Shaping a minibinder against a cytochrome c domain protein

Consider a phenylalanine in a loop, its aromatic ring available to any partner that can fit around it. It is the most distinctive residue of our site on the target, a cytochrome c domain-containing protein from Campylobacterota. We approach it with a helical minibinder of 68 residues. All the structures and effects here come from computer prediction, and none has been confirmed by experiment.

The target sequence, which may be one domain of the protein, is: MKRLLFLLPLLLCADEDFISHYEYGEMLYNQPRGVSCAECHGESGEGKVIVEFRDIHGKKVLRGPDIRKESLTSMINSVNSYHKIMPRYYLTDEEVKAIYDYLQKKNSEYLCESEEGNATK

The starting binder is: PSLVEMMERTLLRMIRNGPSQEDLEAQARFVKRASMAQFRDFVIMVNEYAPEMSPELLRAIRRILRAQ

Here is the predicted structure of the unmutated complex.
């Protein structure tokens, strides 16, 4: 048997694009042609302190919320709507879905553990 | 010529002749100016042409896409 034939079939799956759906979502999340989602929501969407300041009530923080459990529909609405802090990105639904799928895959263990045993529809 | 057409022509030139520094810099400038829709069109185009691209060109294009 030829040793070259043994190696070639392993990694040449014809179904994988050069820029995968996951990598595209990663690029959009980290480099959306402006302020990245990660700068406010963290490397995995887990939430992040953006700035700390003081006012007359003491030390305050501005935090980008944890978005790992955000639904796709909610994410589409949030990304394309006006917010006081979060910019509008004017992304298509397909692009938001790429970001959503990236975060879902990146956080699969967290999401699985959070869903412990309860089956809901 | 549209921005997407200029990006395609530059990519095809690099496929035919190999990536030159001049073409890579031009491609990077075009991608930087792209709207989100034009960027999406370029990613689709790159995936379509990828089987014809050298490993060197593939790495350079990935670098350009991720530099944004």
């Amino acid at each position: 048997m030829k040793r070259l034939l043994f190696l070639l079939p392993l990694l040449l799956c014809a179904d994988e694009d050069f820029i995968s759906h996951y990598e595209y979502g990663e690029m959009l999340y980290n480099q959306p042609r402006g302020v990245s989602c990660a700068e406010c929501h963290g490397e995995s969407g887990e939430g992040k302190v953006i700035v700390e300041f003081r006012d007359i009530h003491g030390k305050k923080v501005l935090r980008g919320p944890d978005i790992r459990k955000e639904s796709l529909t909610s994410m589409i609405n949030s990304v394309n709507s006006y917010h006081k802090i979060m910019p509008r990105y004017y992304l298509t639904d397909e692009e938001v879905k790429a970001i959503y799928d990236y975060l879902q895959k990146k956080n699969s263990e967290y999401l699985c553990e959070s869903e412990e045993g309860n089956a809901t529809k | 010529p549209s921005l997407v057409e200029m990006m395609e022509r530059t990519l095809l030139r690099m496929i035919r002749n190999g990536p030159s520094q001049e073409d890579l810099e031009a491609q990077a400038r075009f991608v930087k100016r792209a709207s989100m829709a034009q960027f999406r069109d370029f990613v689709i185009m790159v995936n379509e042409y990828a089987p014809e691209m050298s490993p060197e060109l593939l790495r350079a294009i990935r670098r350009i896409l991720r530099a944004q």

That phenylalanine is the target's Phe18, flanked by Asp17 and Ile19. Nearby, a target helix presents Glu23, Tyr24 and Met27, and farther along the site lie Arg33, Leu91, Glu94 and Glu95. The binder meets this surface mainly with its third and fourth helices. Substitutions are always in the binder, and each trial is compared with the baseline, the best design up to that point.

We begin with N47I, in the third helix. The binder's Asn47 lies against the target's Asp17 and Ile19 and hydrogen bonds to the backbone of Phe18 and Ile19. The predicted effect is strongly negative, and the binder can no longer be placed reliably. Isoleucine has no polar group in its side chain, so it probably leaves that backbone without a partner.

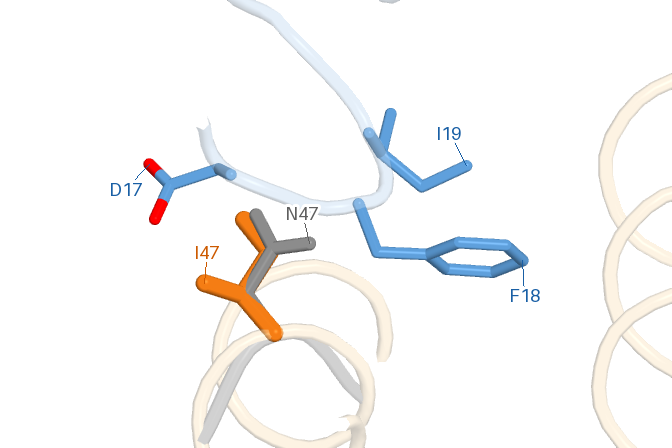
N47I laid onto the baseline pose near Asp17, Phe18 and Ile19, with the old side chain gray, the new one orange and target residues blue. Each close-up shows one of several predicted models, with close polar atoms joined by dashes; some don't hold up in repeat predictions, and the text doesn't count them.

The second trial pairs R62F with Q68Y. Arg62, in the binder's fourth helix, rests on the target's Phe18, hydrogen bonds to its backbone and forms a salt bridge with Glu23. Gln68, the binder's last residue, only grazes the target's Gln31. The pair is computed to be highly unfavorable, with no trustworthy binding position. Losing the charge and hydrogen bond at 62 is the likelier cause, though the tyrosine may contribute.

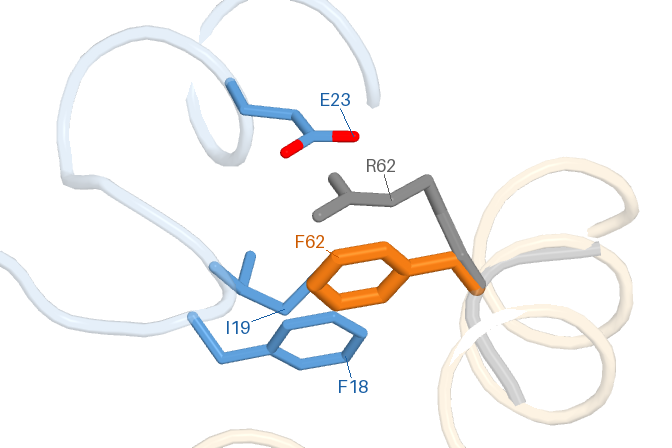
R62F laid onto the baseline pose, with the target's Phe18, Ile19 and Glu23.

Next come F39R and L65P. The binder's Phe39, in the third helix, leans on the target's Tyr24, while Leu65, in the fourth, covers Ile19 and Met27. The predicted effect is negative and large, and the arrangement of the complex becomes uncertain. Either could be responsible: arginine puts a charge into a hydrophobic contact, and proline tends to break a helix.

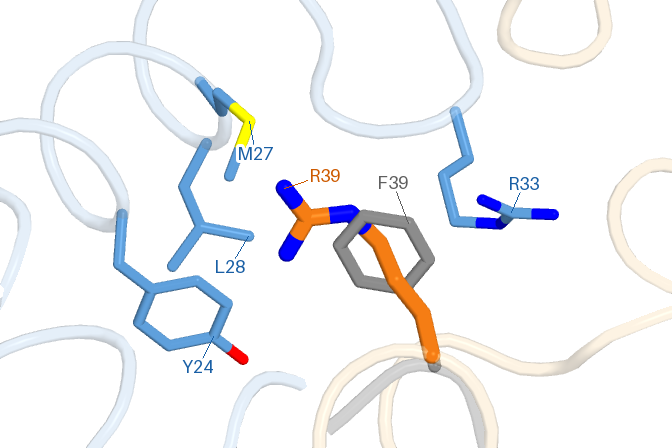
F39R laid onto the baseline pose, among the target's Tyr24, Met27, Leu28 and Arg33.

Now take L58F with R62S. Both original residues sit in the fourth helix and touch the target's Phe18, with Arg62 also reaching Glu23. This combination is computed to be very unfavorable, and no dependable pose emerges. Serine is short and cannot form a salt bridge, and a ring at 58 may crowd Phe18, but we cannot separate the two.

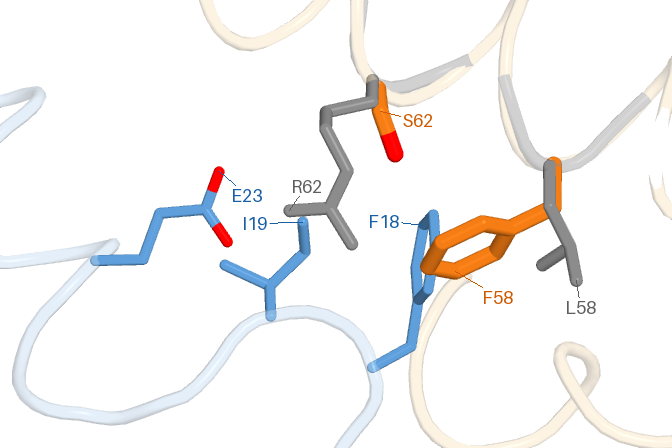
R62S and L58F laid onto the baseline pose, beside the target's Phe18, Ile19 and Glu23.

The fifth trial, R62E with Q68E, puts acids in place of the arginine that pairs with the target's Glu23 and the glutamine that brushes Gln31. The predicted effect is sharply negative, leaving the binder's placement in doubt. A glutamate at 62 would be expected to repel Glu23, although the substitution at 68 is not tested separately.

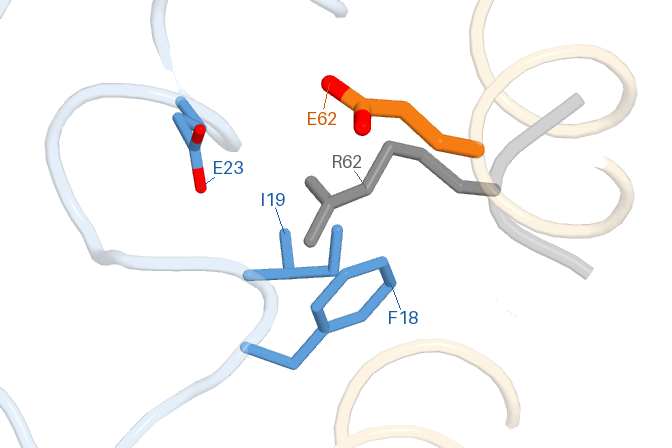
R62E with the target's Phe18, Ile19 and Glu23.

Back in the third helix, R40V replaces an arginine that forms a salt bridge with the target's Glu94. It is computed to be unfavorable. The valine touches the target's Tyr24 and Glu95, but these contacts apparently do not repay the loss of a charge pair on an acidic patch.

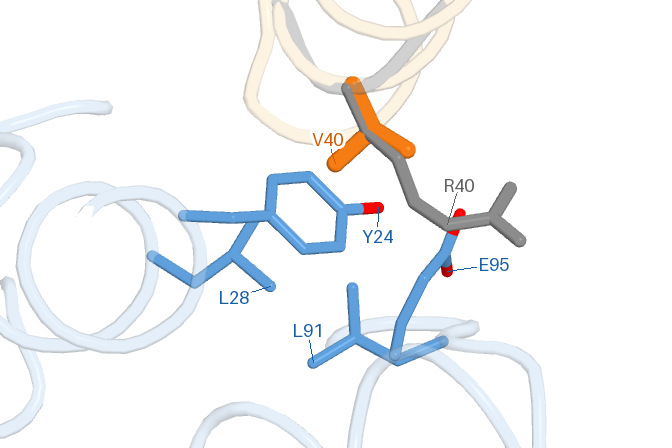
R40V, with the old binder laid onto the new pose, near the target's Tyr24, Leu28, Leu91 and Glu95.

We turn to R33E and F39M. The binder's own Arg33, in its second helix, has no stable contact with the target, whereas Phe39 meets Tyr24. Here the predicted effect is negative. Glu33 stays out of contact, and Met39 leaves Tyr24 and just skims the target's Arg33. The binder's Met36 shifts from Leu91 to Glu95, and its Ile61 reaches Phe18. Loss of the ring contact is a plausible cause, though the charge reversal could matter too.

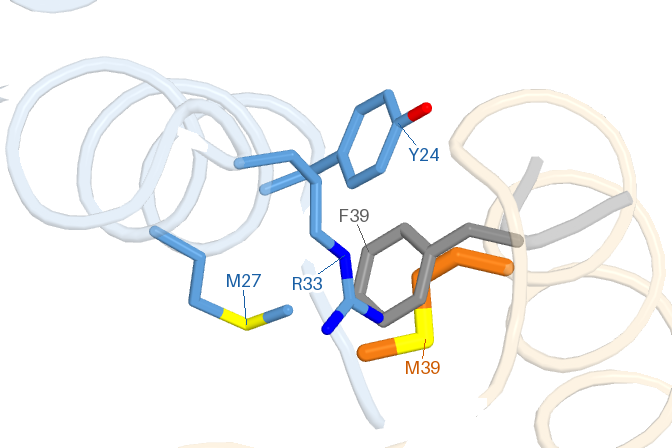
F39M with the target's Tyr24, Met27 and Arg33.

The eighth trial combines Q38E and R62K. Gln38, in the third helix, makes no lasting contact with the target, and Arg62 engages Phe18 and Glu23. The pair is computed to be favorable, so both substitutions enter the baseline. Lys62 keeps the salt bridge and touches Phe18 and Ile19, though without the backbone hydrogen bond, and Glu38 remains out of contact. Neither can be credited alone, but the trials at 62 all fit a preference for positive charge beside Glu23.

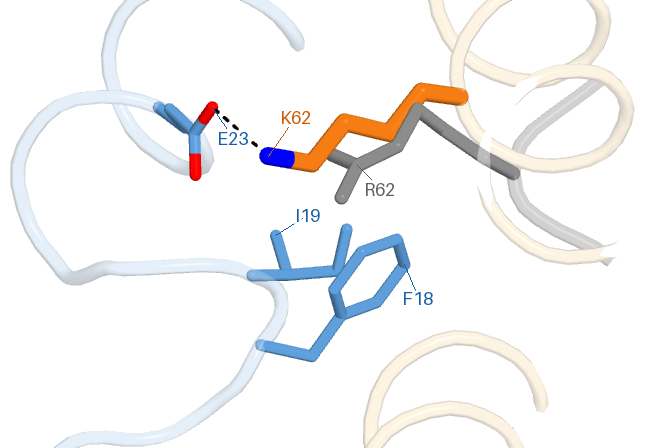
R62K next to the target's Phe18, Ile19 and Glu23.

L58V shortens the fourth-helix leucine that lies against the target's Phe18. Its predicted effect is strongly negative, and the binder has no reliable position. Valine has less reach and suits a helix less well, and either could loosen the fit around the ring.

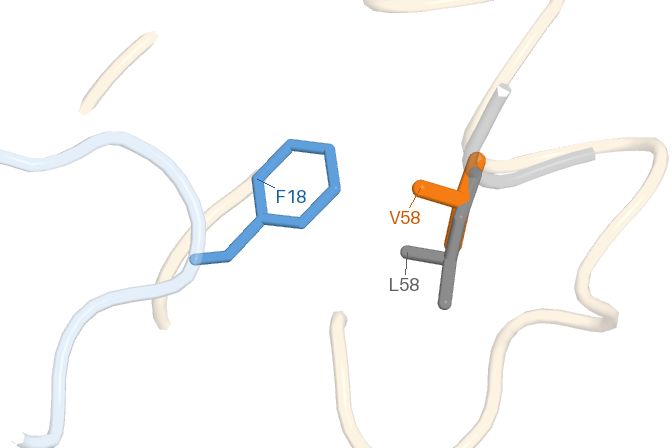
L58V and the target's Phe18.

V46T concerns another neighbor of the target's Phe18, this time in the third helix. The substitution is computed to be unfavorable. Threonine has nearly the shape of valine and still touches the ring, so the likely cost is a hydroxyl group in a place that prefers hydrocarbon.

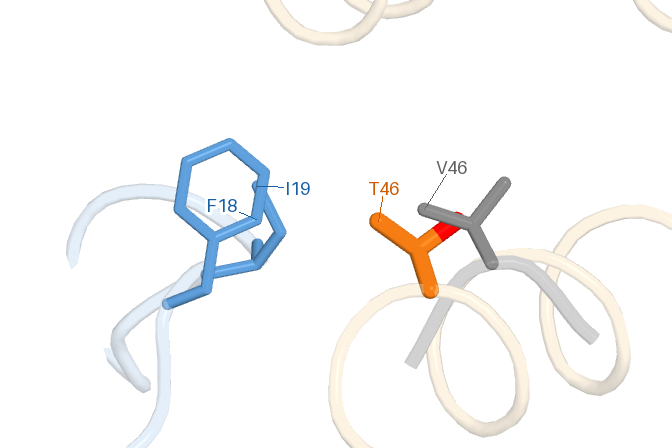
V46T beside the target's Phe18 and Ile19.

The eleventh trial joins L58V to Q68N. Leu58 contacts the target's Phe18, and Gln68 has no consistent partner in this baseline. The predicted effect is negative by a wide margin. Val58 still touches Phe18, Asn68 makes a backbone-mediated hydrogen bond with the target's Arg33, and Lys62 bonds to the backbone of Phe18, while Asn47 loses touch with Asp17. Since L58V fares badly alone, it probably accounts for much of this result.

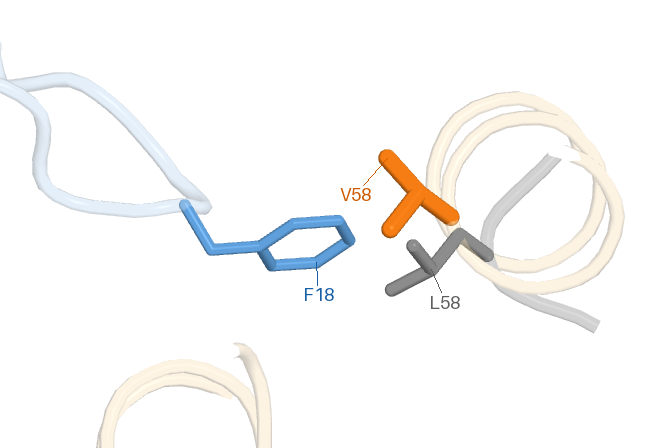
L58V facing the target's Phe18.

Now M36R, in the third helix, where the methionine touches the target's Leu91. The predicted effect is positive, and Arg36 is carried forward. It lies along the target's Pro32, Arg33 and Leu91, hydrogen bonds to the backbone of Pro32, Tyr89 and Tyr90, and forms a salt bridge with Glu95. Elsewhere, Lys62 bonds to the backbone of Phe18 and Gln68 engages Gln31, while Arg40 loses a contact with Glu95. The gain probably comes from arginine's broad, charged tip, which can serve several backbone carbonyls and an acid at once.

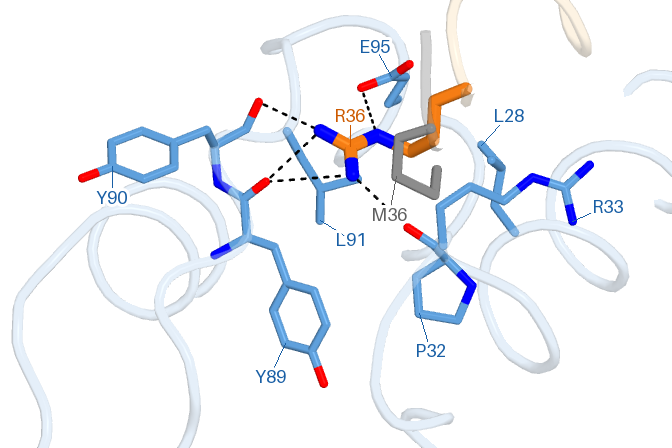
M36R among the target's Pro32, Arg33, Tyr89, Tyr90, Leu91 and Glu95.

With N47L we revisit the asparagine that bonds to the backbone of the target's Phe18 and Ile19. This is computed to be highly unfavorable, and the pose is unresolved. Leucine is close to asparagine in size, so, together with the isoleucine result, this suggests that the hydrogen bonds are what count.

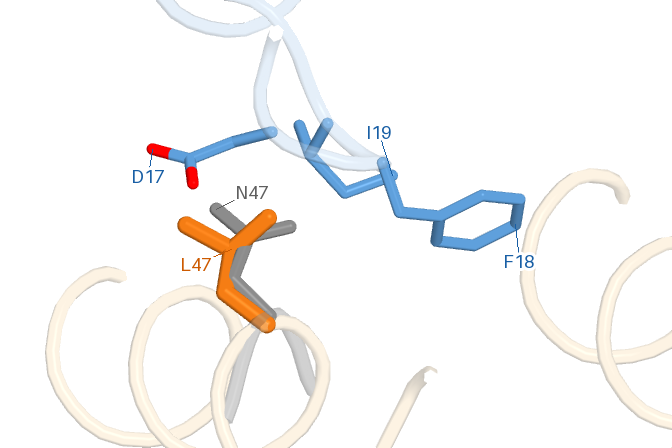
N47L laid onto the baseline pose, against the target's Asp17, Phe18 and Ile19.

T10V takes us to the first helix, where the threonine has no regular contact with the target. The substitution is computed to be favorable and joins the baseline. Val10 makes no contact either, but the binder's Arg36 now touches Leu28, Val46 touches Ile19 and Ile61 touches Phe18, while Arg66 loses its salt bridge with Glu26. Valine may settle the binder's own fold, but no direct contact explains the gain.

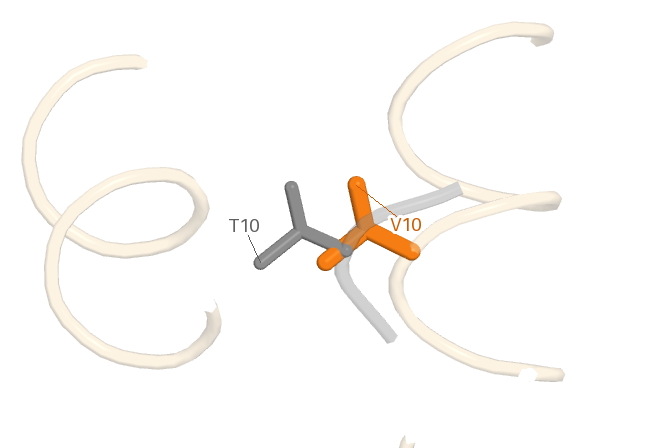
T10V, with no target residue close enough to be drawn.

The fifteenth trial pairs R36K with L58M. Arg36 holds its network of target backbone groups and Glu95, and Leu58 sits against Phe18. Together they have a large negative predicted effect. Lys36 still touches the target's Arg33 and Leu91, but bonds only to the backbone of Tyr89 and loses the salt bridge. Met58 stays on Phe18, joined by the binder's Met53, and Lys62 replaces Val46 in touching Ile19. The thinner network at 36 is a likely cause, although Met58 may share the responsibility.

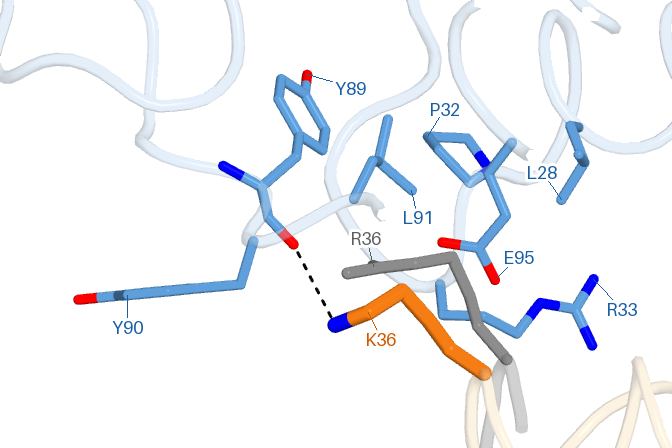
R36K with the target's Pro32, Arg33, Tyr89, Tyr90, Leu91 and Glu95.

F39Y adds a hydroxyl to a ring that now contacts the target's Tyr24, Met27 and Arg33. Small as it looks, the substitution is computed to be very unfavorable. Tyr39 keeps Met27 and Arg33 but loses Tyr24. The binder's Val46 parts from Ile19 and Gln68 loses a hydrogen bond to Arg33, though Arg66 regains Glu26. Given the arginine and methionine trials as well, the position seems to need a nonpolar ring that fits against Tyr24.

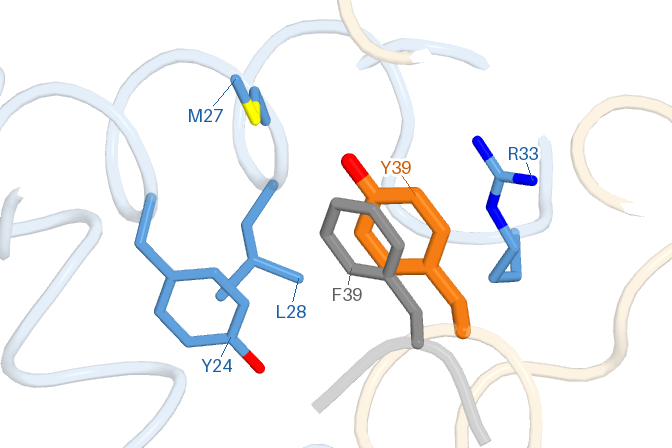
F39Y among the target's Tyr24, Met27, Leu28 and Arg33.

A34R lies in the loop before the third helix, where the backbone of the binder's Ala34 hydrogen bonds to the target's Arg33. The predicted effect is negative. That bond survives, but the new arginine sits close to the like charge of Arg33, which loses its contacts with the binder's Val31 and Phe39. The target's Leu28 trades Arg36 for Phe39, and Arg66 pairs with Glu26. Repulsion between the arginines is the natural inference.

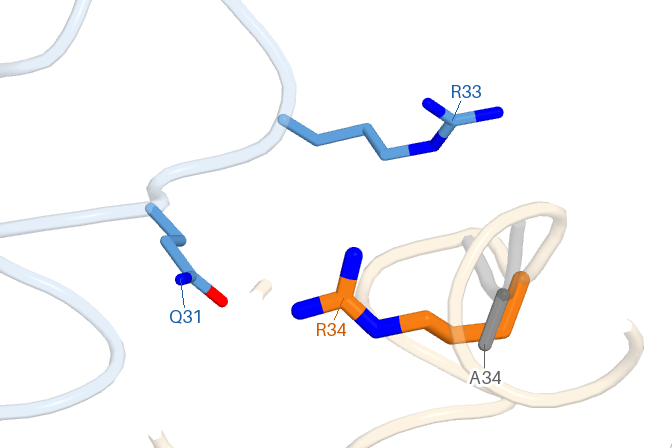
A34R near the target's Gln31 and Arg33.

The best design overall carries T10V, M36R, Q38E and R62K. Its interface is modelled with confidence, and it is predicted to be far more favorable than the start.

Its sequence is: PSLVEMMERVLLRMIRNGPSQEDLEAQARFVKRASRAEFRDFVIMVNEYAPEMSPELLRAIKRILRAQ

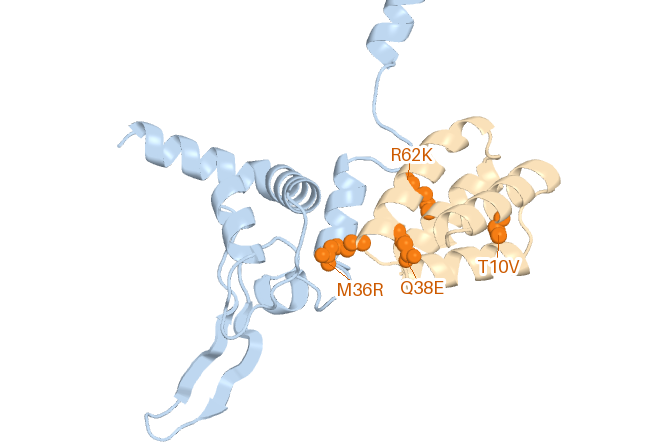
The whole final complex, with the target pale blue, the binder pale orange and the side chains that differ from the start as orange spheres.

So what does this target want? The predictions favor a close hydrophobic fit around its Phe18 and Ile19, with valine at binder position 46 and leucine at 58, accompanied by Val43, Ala50, Ile61 and Leu65. They favor phenylalanine at 39, against the target's Tyr24 and Met27. Exposed target backbone calls for polar partners: asparagine at 47 for the Phe18 loop, and arginine at 36 for Pro32, Tyr89 and Tyr90. The target's acids are best met with positive charge, from Arg36 for Glu95, Arg40 for Glu94 and Lys62 for Glu23. Away from the interface, valine is preferred to threonine at 10.

The predictions argue against hydrophobic replacements for Asn47, removing the positive charge at 40 or 62, shortening Leu58, adding a hydroxyl at 39 or 46, and placing a positive charge at 34, beside the target's Arg33.